Engineer: The target is a Toprim domain-containing protein from a Thermoprotei archaeon, possibly just one domain: MPSKRELQISLSELLKDMELDSIVVLVEGAHDCIFLRRAGFNGVVIEVSRKPIIDLAYRLMEKYRNHTIVILTDFDEQGEKKAKRLSGILSELGLKINHRYRKEVRKIARELGVKTIEGLARLYSRL

The starting minibinder has 89 residues: MEEDEEEVEELVEELMDRFEKLLEKLLDHGESEKTLIRAGELFLIMVERRLERRMKDPEERRELMKEVAKRVLEAVEEAAEKYRRRKEQ

Predicted complex (target, then binder):
Amino acid sequence: MPSKRELQISLSELLKDMELDSIVVLVEGAHDCIFLRRAGFNGVVIEVSRKPIIDLAYRLMEKYRNHTIVILTDFDEQGEKKAKRLSGILSELGLKINHRYRKEVRKIARELGVKTIEGLARLYSRL
Amino acid sequence: MEEDEEEVEELVEELMDRFEKLLEKLLDHGESEKTLIRAGELFLIMVERRLERRMKDPEERRELMKEVAKRVLEAVEEAAEKYRRRKEQ
Repeated sequence: MPSKRELQISLSELLKDMELDSIVVLVEGAHDCIFLRRAGFNGVVIEVSRKPIIDLAYRLMEKYRNHTIVILTDFDEQGEKKAKRLSGILSELGLKINHRYRKEVRKIARELGVKTIEGLARLYSRL
Repeated sequence: MEEDEEEVEELVEELMDRFEKLLEKLLDHGESEKTLIRAGELFLIMVERRLERRMKDPEERRELMKEVAKRVLEAVEEAAEKYRRRKEQ
């Protein structure tokens, strides 16, 4: 069983790899963005706003067409459905979706016993 | 040139096929009728930009865009009708 410190190192390395791979990360809200910044991710993070998903998709096509999209919505039932919805719509518009990073972050969340992106903050707290 | 014309026609058909699949996904996800209409509007802007790179004659491009817009409108109207039928059940 990985220790909390081992999970923290794994997540930090994943975030660094994402940054080097020209990744745009989609998150549900501002708290997720704040968490990613505190965890050391300095790449592009975009909140999935309450605006229609199609406006977000076309913005990504215009501004980030050379980037790869990673979807980091929460890992509960609703977050997984949202990720599937986003992935389906974005891929139909020709955007490149990377599913590996979400799978790896989900593994870390599962090991930690959390189902939210914000819950991963436990890895960076002293308790 | 015939090769360039065939390439444009293939592009349009590819884009229309993708658009129809997009509408199906929007319906499957329960997206609103307003979202279907907006998808059509944004799709036309994207197609026009793609055609500007492939077709230098503005009149030919305008005529093709009229044809594409008619097809997009028909697809959106059909999707919107499906949406309304699902809501009535």

Where do they meet?

Analyst: On a mostly helical surface. The structures and outcomes here are all predictions, with no binding measurements behind them. Binder helix 1 lies against target Arg85, Gly88, Ile89 and Glu92. Helix 2 covers target Ile54, Tyr58 and Met61 and forms salt bridges with target Asp55 and Glu62.

Engineer: Do Asp17→Gly, Lys21→Arg and Arg53→Glu make it a better binder?

Analyst: Yes, they are predicted to, and this variant becomes the baseline. Lys21 rested against target Glu92, whereas Arg21 forms a salt bridge with it. Positions 17 and 53 have no lasting contact. The pose also shifts: binder Lys25 gains a bridge to target Glu92, while binder Arg49 loses its bridge to target Glu62. Better pairing with Glu92 may help, but no mutation is isolated.

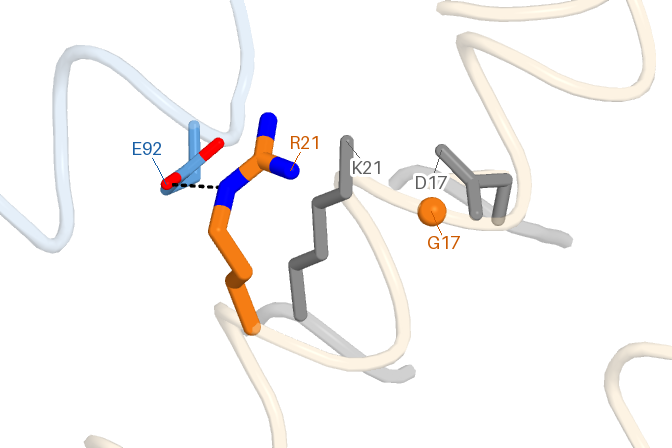
Lys21→Arg and Asp17→Gly with target Glu92, showing old side chains in gray, new ones in orange and the target in blue. Dashes in these pictures mark polar contacts in a single prediction; only those that persist from model to model count as bonds in the text.

Engineer: How would you classify the effect of Lys25→Leu on affinity?

Analyst: Neutral, as modelled, so Lys25 stays. Leucine keeps the contact with target Gly88 and adds Ile89 but gives up the Glu92 bridge, plausibly an even trade.

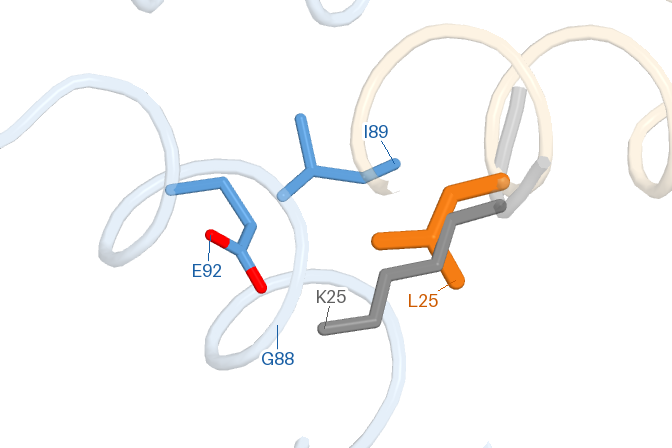
Lys25→Leu with target Gly88, Ile89 and Glu92.

Engineer: Is binding enhanced by Glu31→Gln, Met46→Arg and Arg49→Ile?

Analyst: No, predicted binding is greatly diminished, and no reliable pose emerges. Glu31 paired with target Arg85, Met46 lay against target Leu93, and Arg49 sat near target Arg65. Losing a salt bridge while putting charge on a hydrophobic patch may be responsible.

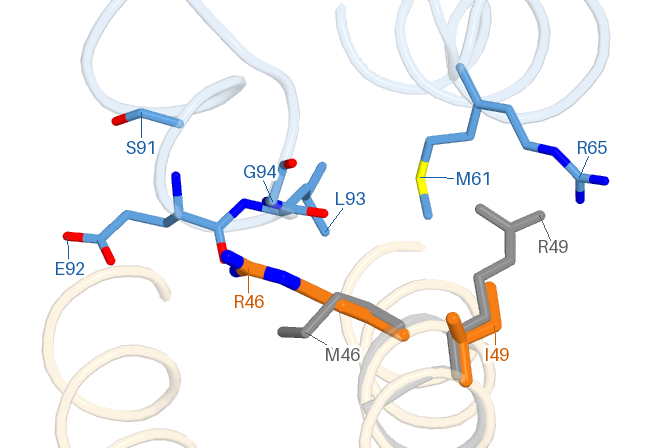
Met46→Arg and Arg49→Ile overlaid on the baseline pose, near target Met61, Arg65 and Leu93.

Engineer: Do Arg18→Trp, Leu22→Ile and Lys25→Arg improve the binder?

Analyst: No, it is predicted to be far worse, with its placement uncertain. Arg18 and Lys25 both bridged to target Glu92, and Leu22 nestled against target Ile89, Glu92 and Leu93. Tryptophan cannot supply the charge, and isoleucine's branching may fit poorly.

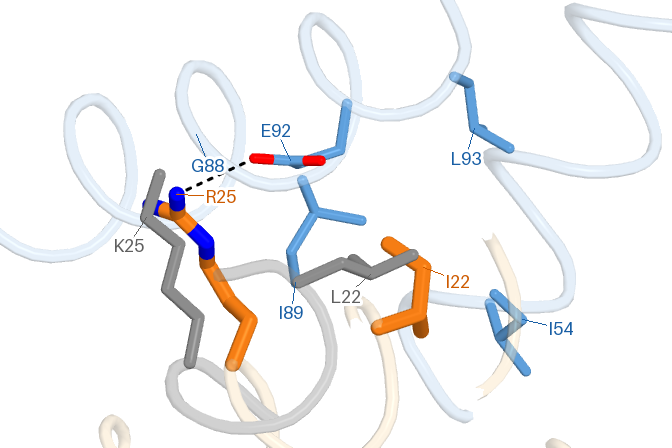
Lys25→Arg and Leu22→Ile with target Ile89, Glu92 and Leu93.

Engineer: Is His29→Asp enhancing, neutral or detrimental?

Analyst: Neutral in the prediction, so the baseline stands. A hydrogen bond to target Arg85 becomes a salt bridge, and either side chain lies against that arginine.

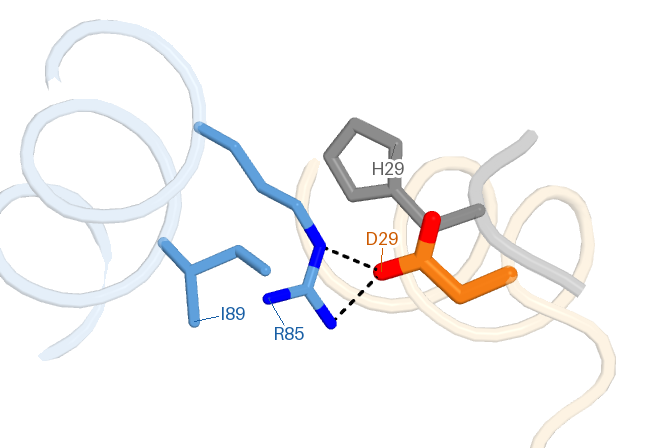
His29→Asp with target Arg85 and Ile89.

Engineer: Does the variant with Arg18→Ala, Lys25→Arg and Phe43→Leu bind more strongly?

Analyst: No, computed binding is much weaker, without a dependable pose. Alanine cannot make Arg18's hydrogen bond to the target Ser91 backbone or its bridge to target Glu92. Phe43 only grazed the target. Both variants that remove the charge at 18 also replace Lys25, another Glu92 partner, with arginine, so the cause is unresolved.

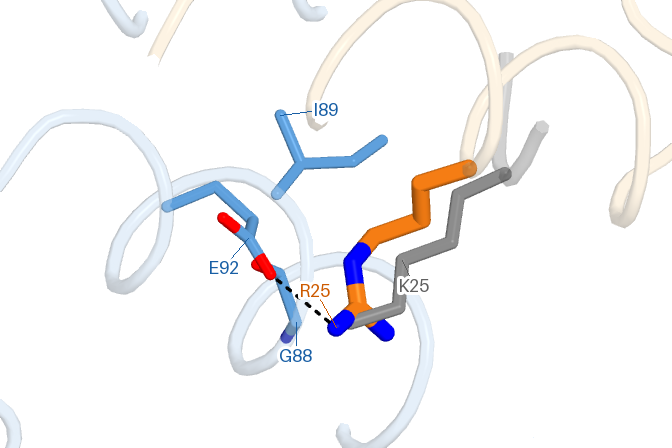
Lys25→Arg with target Gly88, Ile89 and Glu92.

Engineer: Does Glu60→Arg make a better binder?

Analyst: No, it is predicted to be about the same and is not kept. This helix 3 position has no stable target contact with either charge.

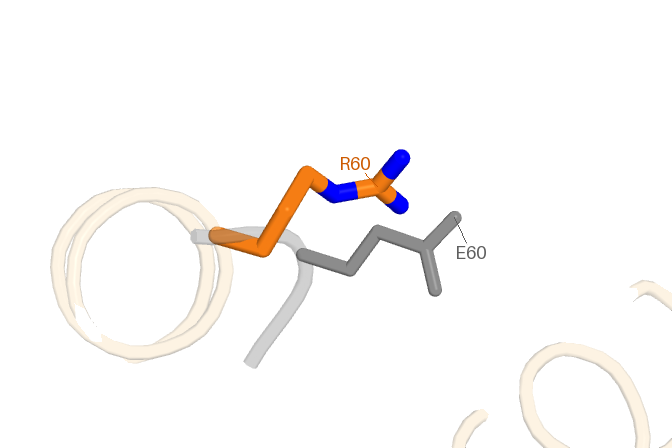
Glu60→Arg, with no target residue near enough to draw.

Engineer: How do you classify Leu26→Arg, Leu42→Val and Ile45→Val?

Analyst: Strongly detrimental to predicted affinity, leaving no trustworthy pose. Leu26 touched target Ile89, Leu42 sat among target Ile54, Ala57, Tyr58, Met61 and Leu93, and Ile45 brushed that same methionine. A new charge and shorter side chains probably suit this hydrophobic surface poorly.

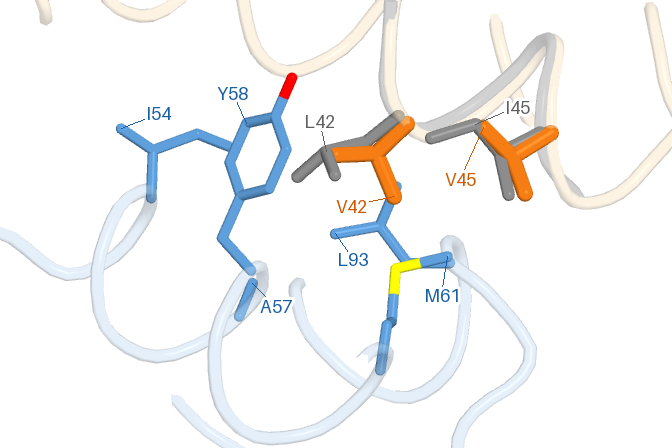
Leu42→Val and Ile45→Val overlaid on the baseline pose, with target Ile54, Tyr58 and Met61.

Engineer: Is binding enhanced by Glu31→Gly, Leu42→Tyr and Arg49→Glu?

Analyst: No, it is expected to fall sharply, and the binder cannot be placed with confidence. Glycine removes the bridge to target Arg85, and tyrosine may crowd Leu42's niche. Any attraction between Glu49 and target Arg65 apparently fails to compensate.

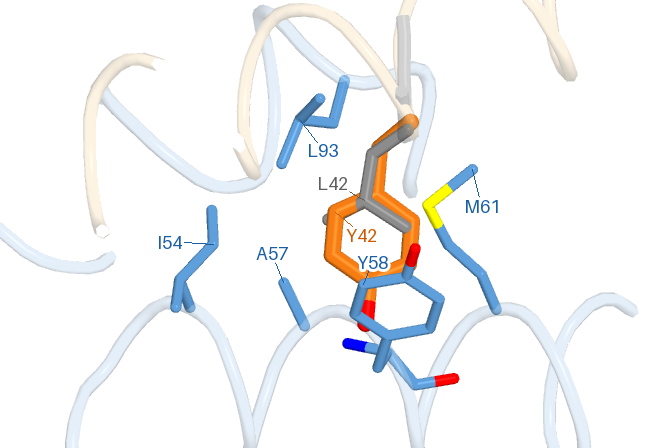
Leu42→Tyr overlaid on the baseline pose, with target Ile54, Tyr58 and Leu93.

Engineer: Do Arg18→Lys, His29→Asp and Ala75→Gln give a better binder?

Analyst: Yes, by prediction, and this is the new baseline. Lys18 keeps the bridge to target Glu92 but loses the Ser91 hydrogen bond, Asp29 pairs with target Arg85, and position 75 makes no lasting contact. His29→Asp alone is neutral, so the contacts do not readily explain the gain.

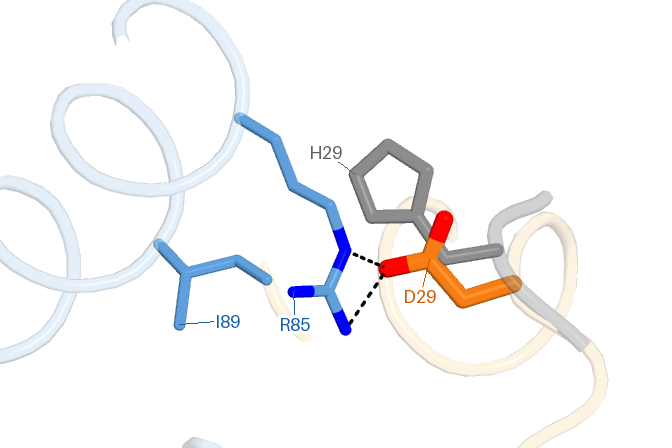
His29→Asp beside target Arg85 and Ile89.

Engineer: What is the effect of Arg21→Gly, Asp29→Ser and Ile45→Glu?

Analyst: Severely detrimental, as computed, with no convincing pose. The side chains bridging from 21 to target Glu92 and from 29 to target Arg85 are gone, and a charge replaces the isoleucine against target Met61. Glycine may also loosen helix 1.

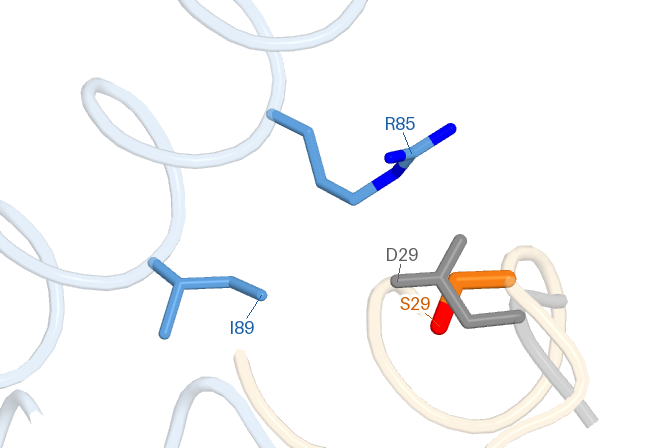
Asp29→Ser with target Arg85 and Ile89.

Engineer: Do Leu22→Thr, Glu31→Asp and Arg49→Glu strengthen binding?

Analyst: No, modelled binding drops steeply and the arrangement becomes uncertain. Threonine probably covers target Ile89 and Leu93 less well than leucine, and aspartate may fall short of target Arg85. Arg49's hydrogen bond to the target Met61 backbone is also forfeited.

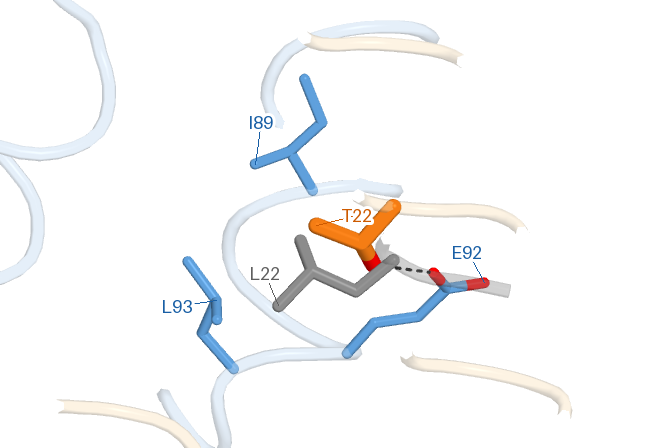
Leu22→Thr with target Ile89, Glu92 and Leu93.

Engineer: Is the binder better with Arg21→Glu, Leu42→Asp and Glu53→Val?

Analyst: No, it is predicted to be much worse and has no settled pose. Glu21 would face its former partner, target Glu92, with like charge, and Asp42 would bury a carboxylate among hydrophobic residues. Either could be costly. Binder Glu53 had no stable contact to lose.

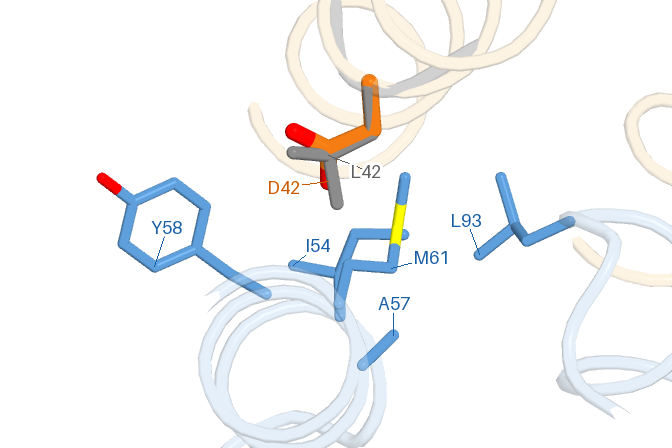
Leu42→Asp overlaid on the baseline pose, with target Ile54, Met61 and Leu93.

Engineer: On the present baseline, how would you classify Lys25→Leu?

Analyst: Enhancing, in the prediction, and it is carried forward. Leucine keeps lysine's contacts with target Gly88 and Ile89 and drops the Glu92 bridge. A nonpolar side chain plausibly suits that spot, but the same mutation is neutral on the earlier baseline. Its benefit seems to depend on the surrounding sequence in a way the contacts do not reveal.

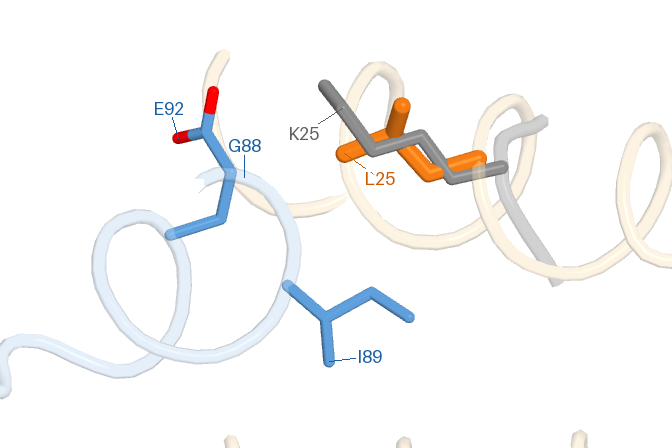
Lys25→Leu beside target Gly88, Ile89 and Glu92.

Engineer: Is binding enhanced by Lys18→Arg, Asp29→Glu and Arg49→Asn?

Analyst: No, predicted binding is diminished. Arg18 adds a hydrogen bond to the target Ser91 backbone, and Glu29 still pairs with target Arg85, but binder Glu31 loses its own bridge there. Asn49 gives up the target Met61 backbone bond and only skims target Arg65. Those losses may outweigh the gain.

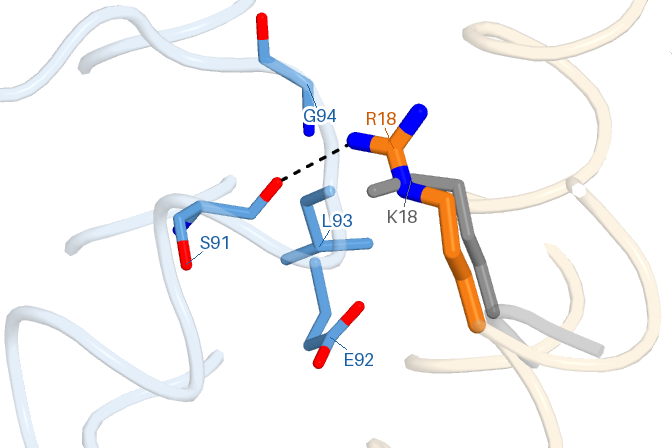
Lys18→Arg with target Ser91 and Glu92.

Engineer: Do Phe19→Ser, Phe43→Val and Arg49→Asn make a better binder?

Analyst: Yes, as modelled, and all three enter the baseline. Position 19 has no lasting contact, and 43 remains marginal. Asn49 now hydrogen-bonds to target Arg65, replacing a close approach of positive charges. Binder Glu41 also gains a hydrogen bond to target Tyr58, and Leu42 reaches target Leu93. Asn49 appears in the preceding variant too, so it cannot simply take the credit.

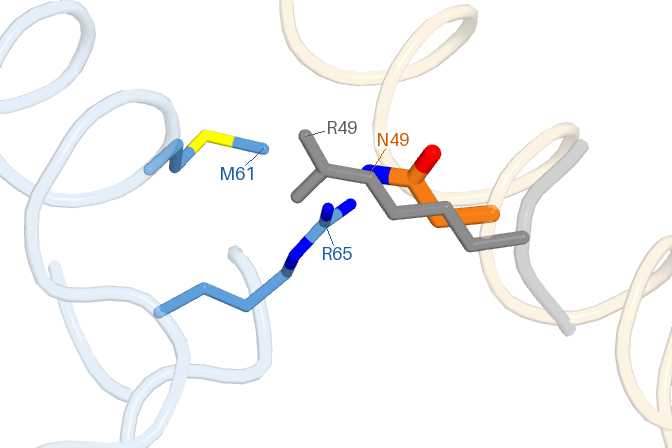
Arg49→Asn with target Met61 and Arg65.

Engineer: Are Glu41→Arg, Leu42→His and Met46→Lys enhancing, neutral or detrimental?

Analyst: Highly detrimental to computed affinity, with no credible pose. Glu41 bonded to target Tyr58, while Leu42 and Met46 both covered target Leu93. Polar and charged replacements probably disrupt the hydrophobic center of the interface.

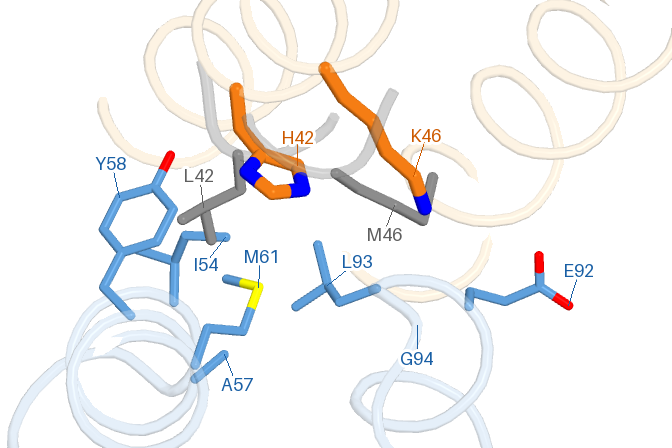
Leu42→His and Met46→Lys with target Tyr58, Met61 and Leu93.

Engineer: Is binding enhanced by Asn49→Arg, Arg50→Ala and Leu73→Lys?

Analyst: Yes, it is predicted to be, and this becomes the baseline. Arg49 trades the hydrogen bond with target Arg65 for one to the target Met61 backbone, despite the like charge nearby. Binder Leu22 gains contact with target Glu92. Positions 50 and 73 hold no steady contact, though they could act indirectly.

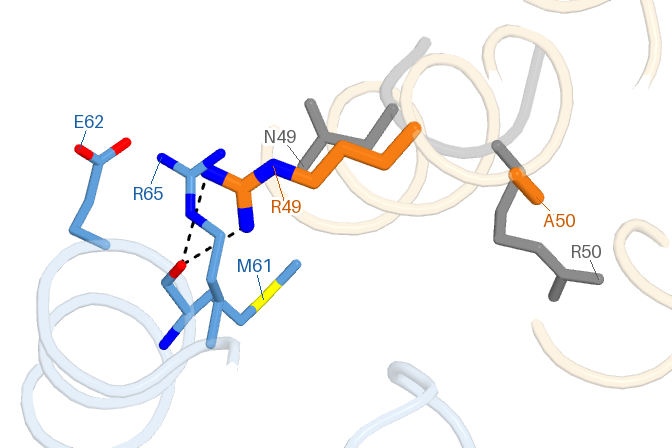
Asn49→Arg and Arg50→Ala with target Met61, Glu62 and Arg65.

Engineer: Do Glu41→Gln, Arg49→Asn and Lys66→Arg improve the binder?

Analyst: No, expected binding is essentially unchanged, and the baseline stays. Positions 41 and 66 have no stable contact before or after. Asn49 still leans on target Arg65, shedding both the backbone bond and the charge repulsion, which may cancel out.

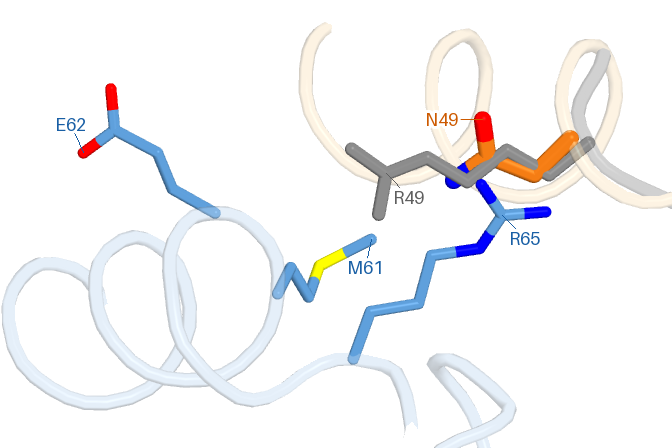
Arg49→Asn with target Met61, Glu62 and Arg65.

Engineer: Which design is best overall?

Analyst: The baseline reached with Asn49→Arg, Arg50→Ala and Leu73→Lys: MEEDEEEVEELVEELMGKSERLLELLLDDGESEKTLIRAGELVLIMVERALEERMKDPEERRELMKEVAKRVKEQVEEAAEKYRRRKEQ

It is predicted to bind far better than the start, with a confidently modelled interface. Its net mutations are Asp17→Gly, Arg18→Lys, Phe19→Ser, Lys21→Arg, Lys25→Leu, His29→Asp, Phe43→Val, Arg50→Ala, Arg53→Glu, Leu73→Lys and Ala75→Gln.

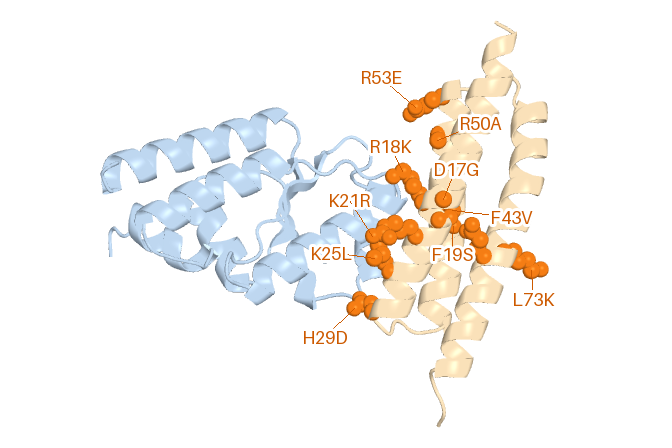
The final complex, with the target pale blue, the binder pale orange and side chains that differ from the start as orange spheres.

Engineer: What does this target want from a binder?

Analyst: The predictions favor a hydrophobic center edged with complementary charges. On helix 1, Leu22, Leu25 and Leu26 cover target Ile89. On helix 2, Leu42 fits among target Ile54, Ala57, Tyr58, Met61 and Leu93, supported by binder Ile45 and Met46. At the rim, they favor positive side chains at 18 and 21 for target Glu92, and Asp29 pairs with target Arg85. Binder Arg38 pairs with target Asp55 but is never varied. Position 49 accepts arginine or asparagine, depending on context.

They disfavor variants that put charged or polar residues in the center, replace Leu42, or strip the positive charge from 18 or 21. Each large predicted loss involves three mutations at once, so these warnings rest on recurring patterns rather than isolated effects.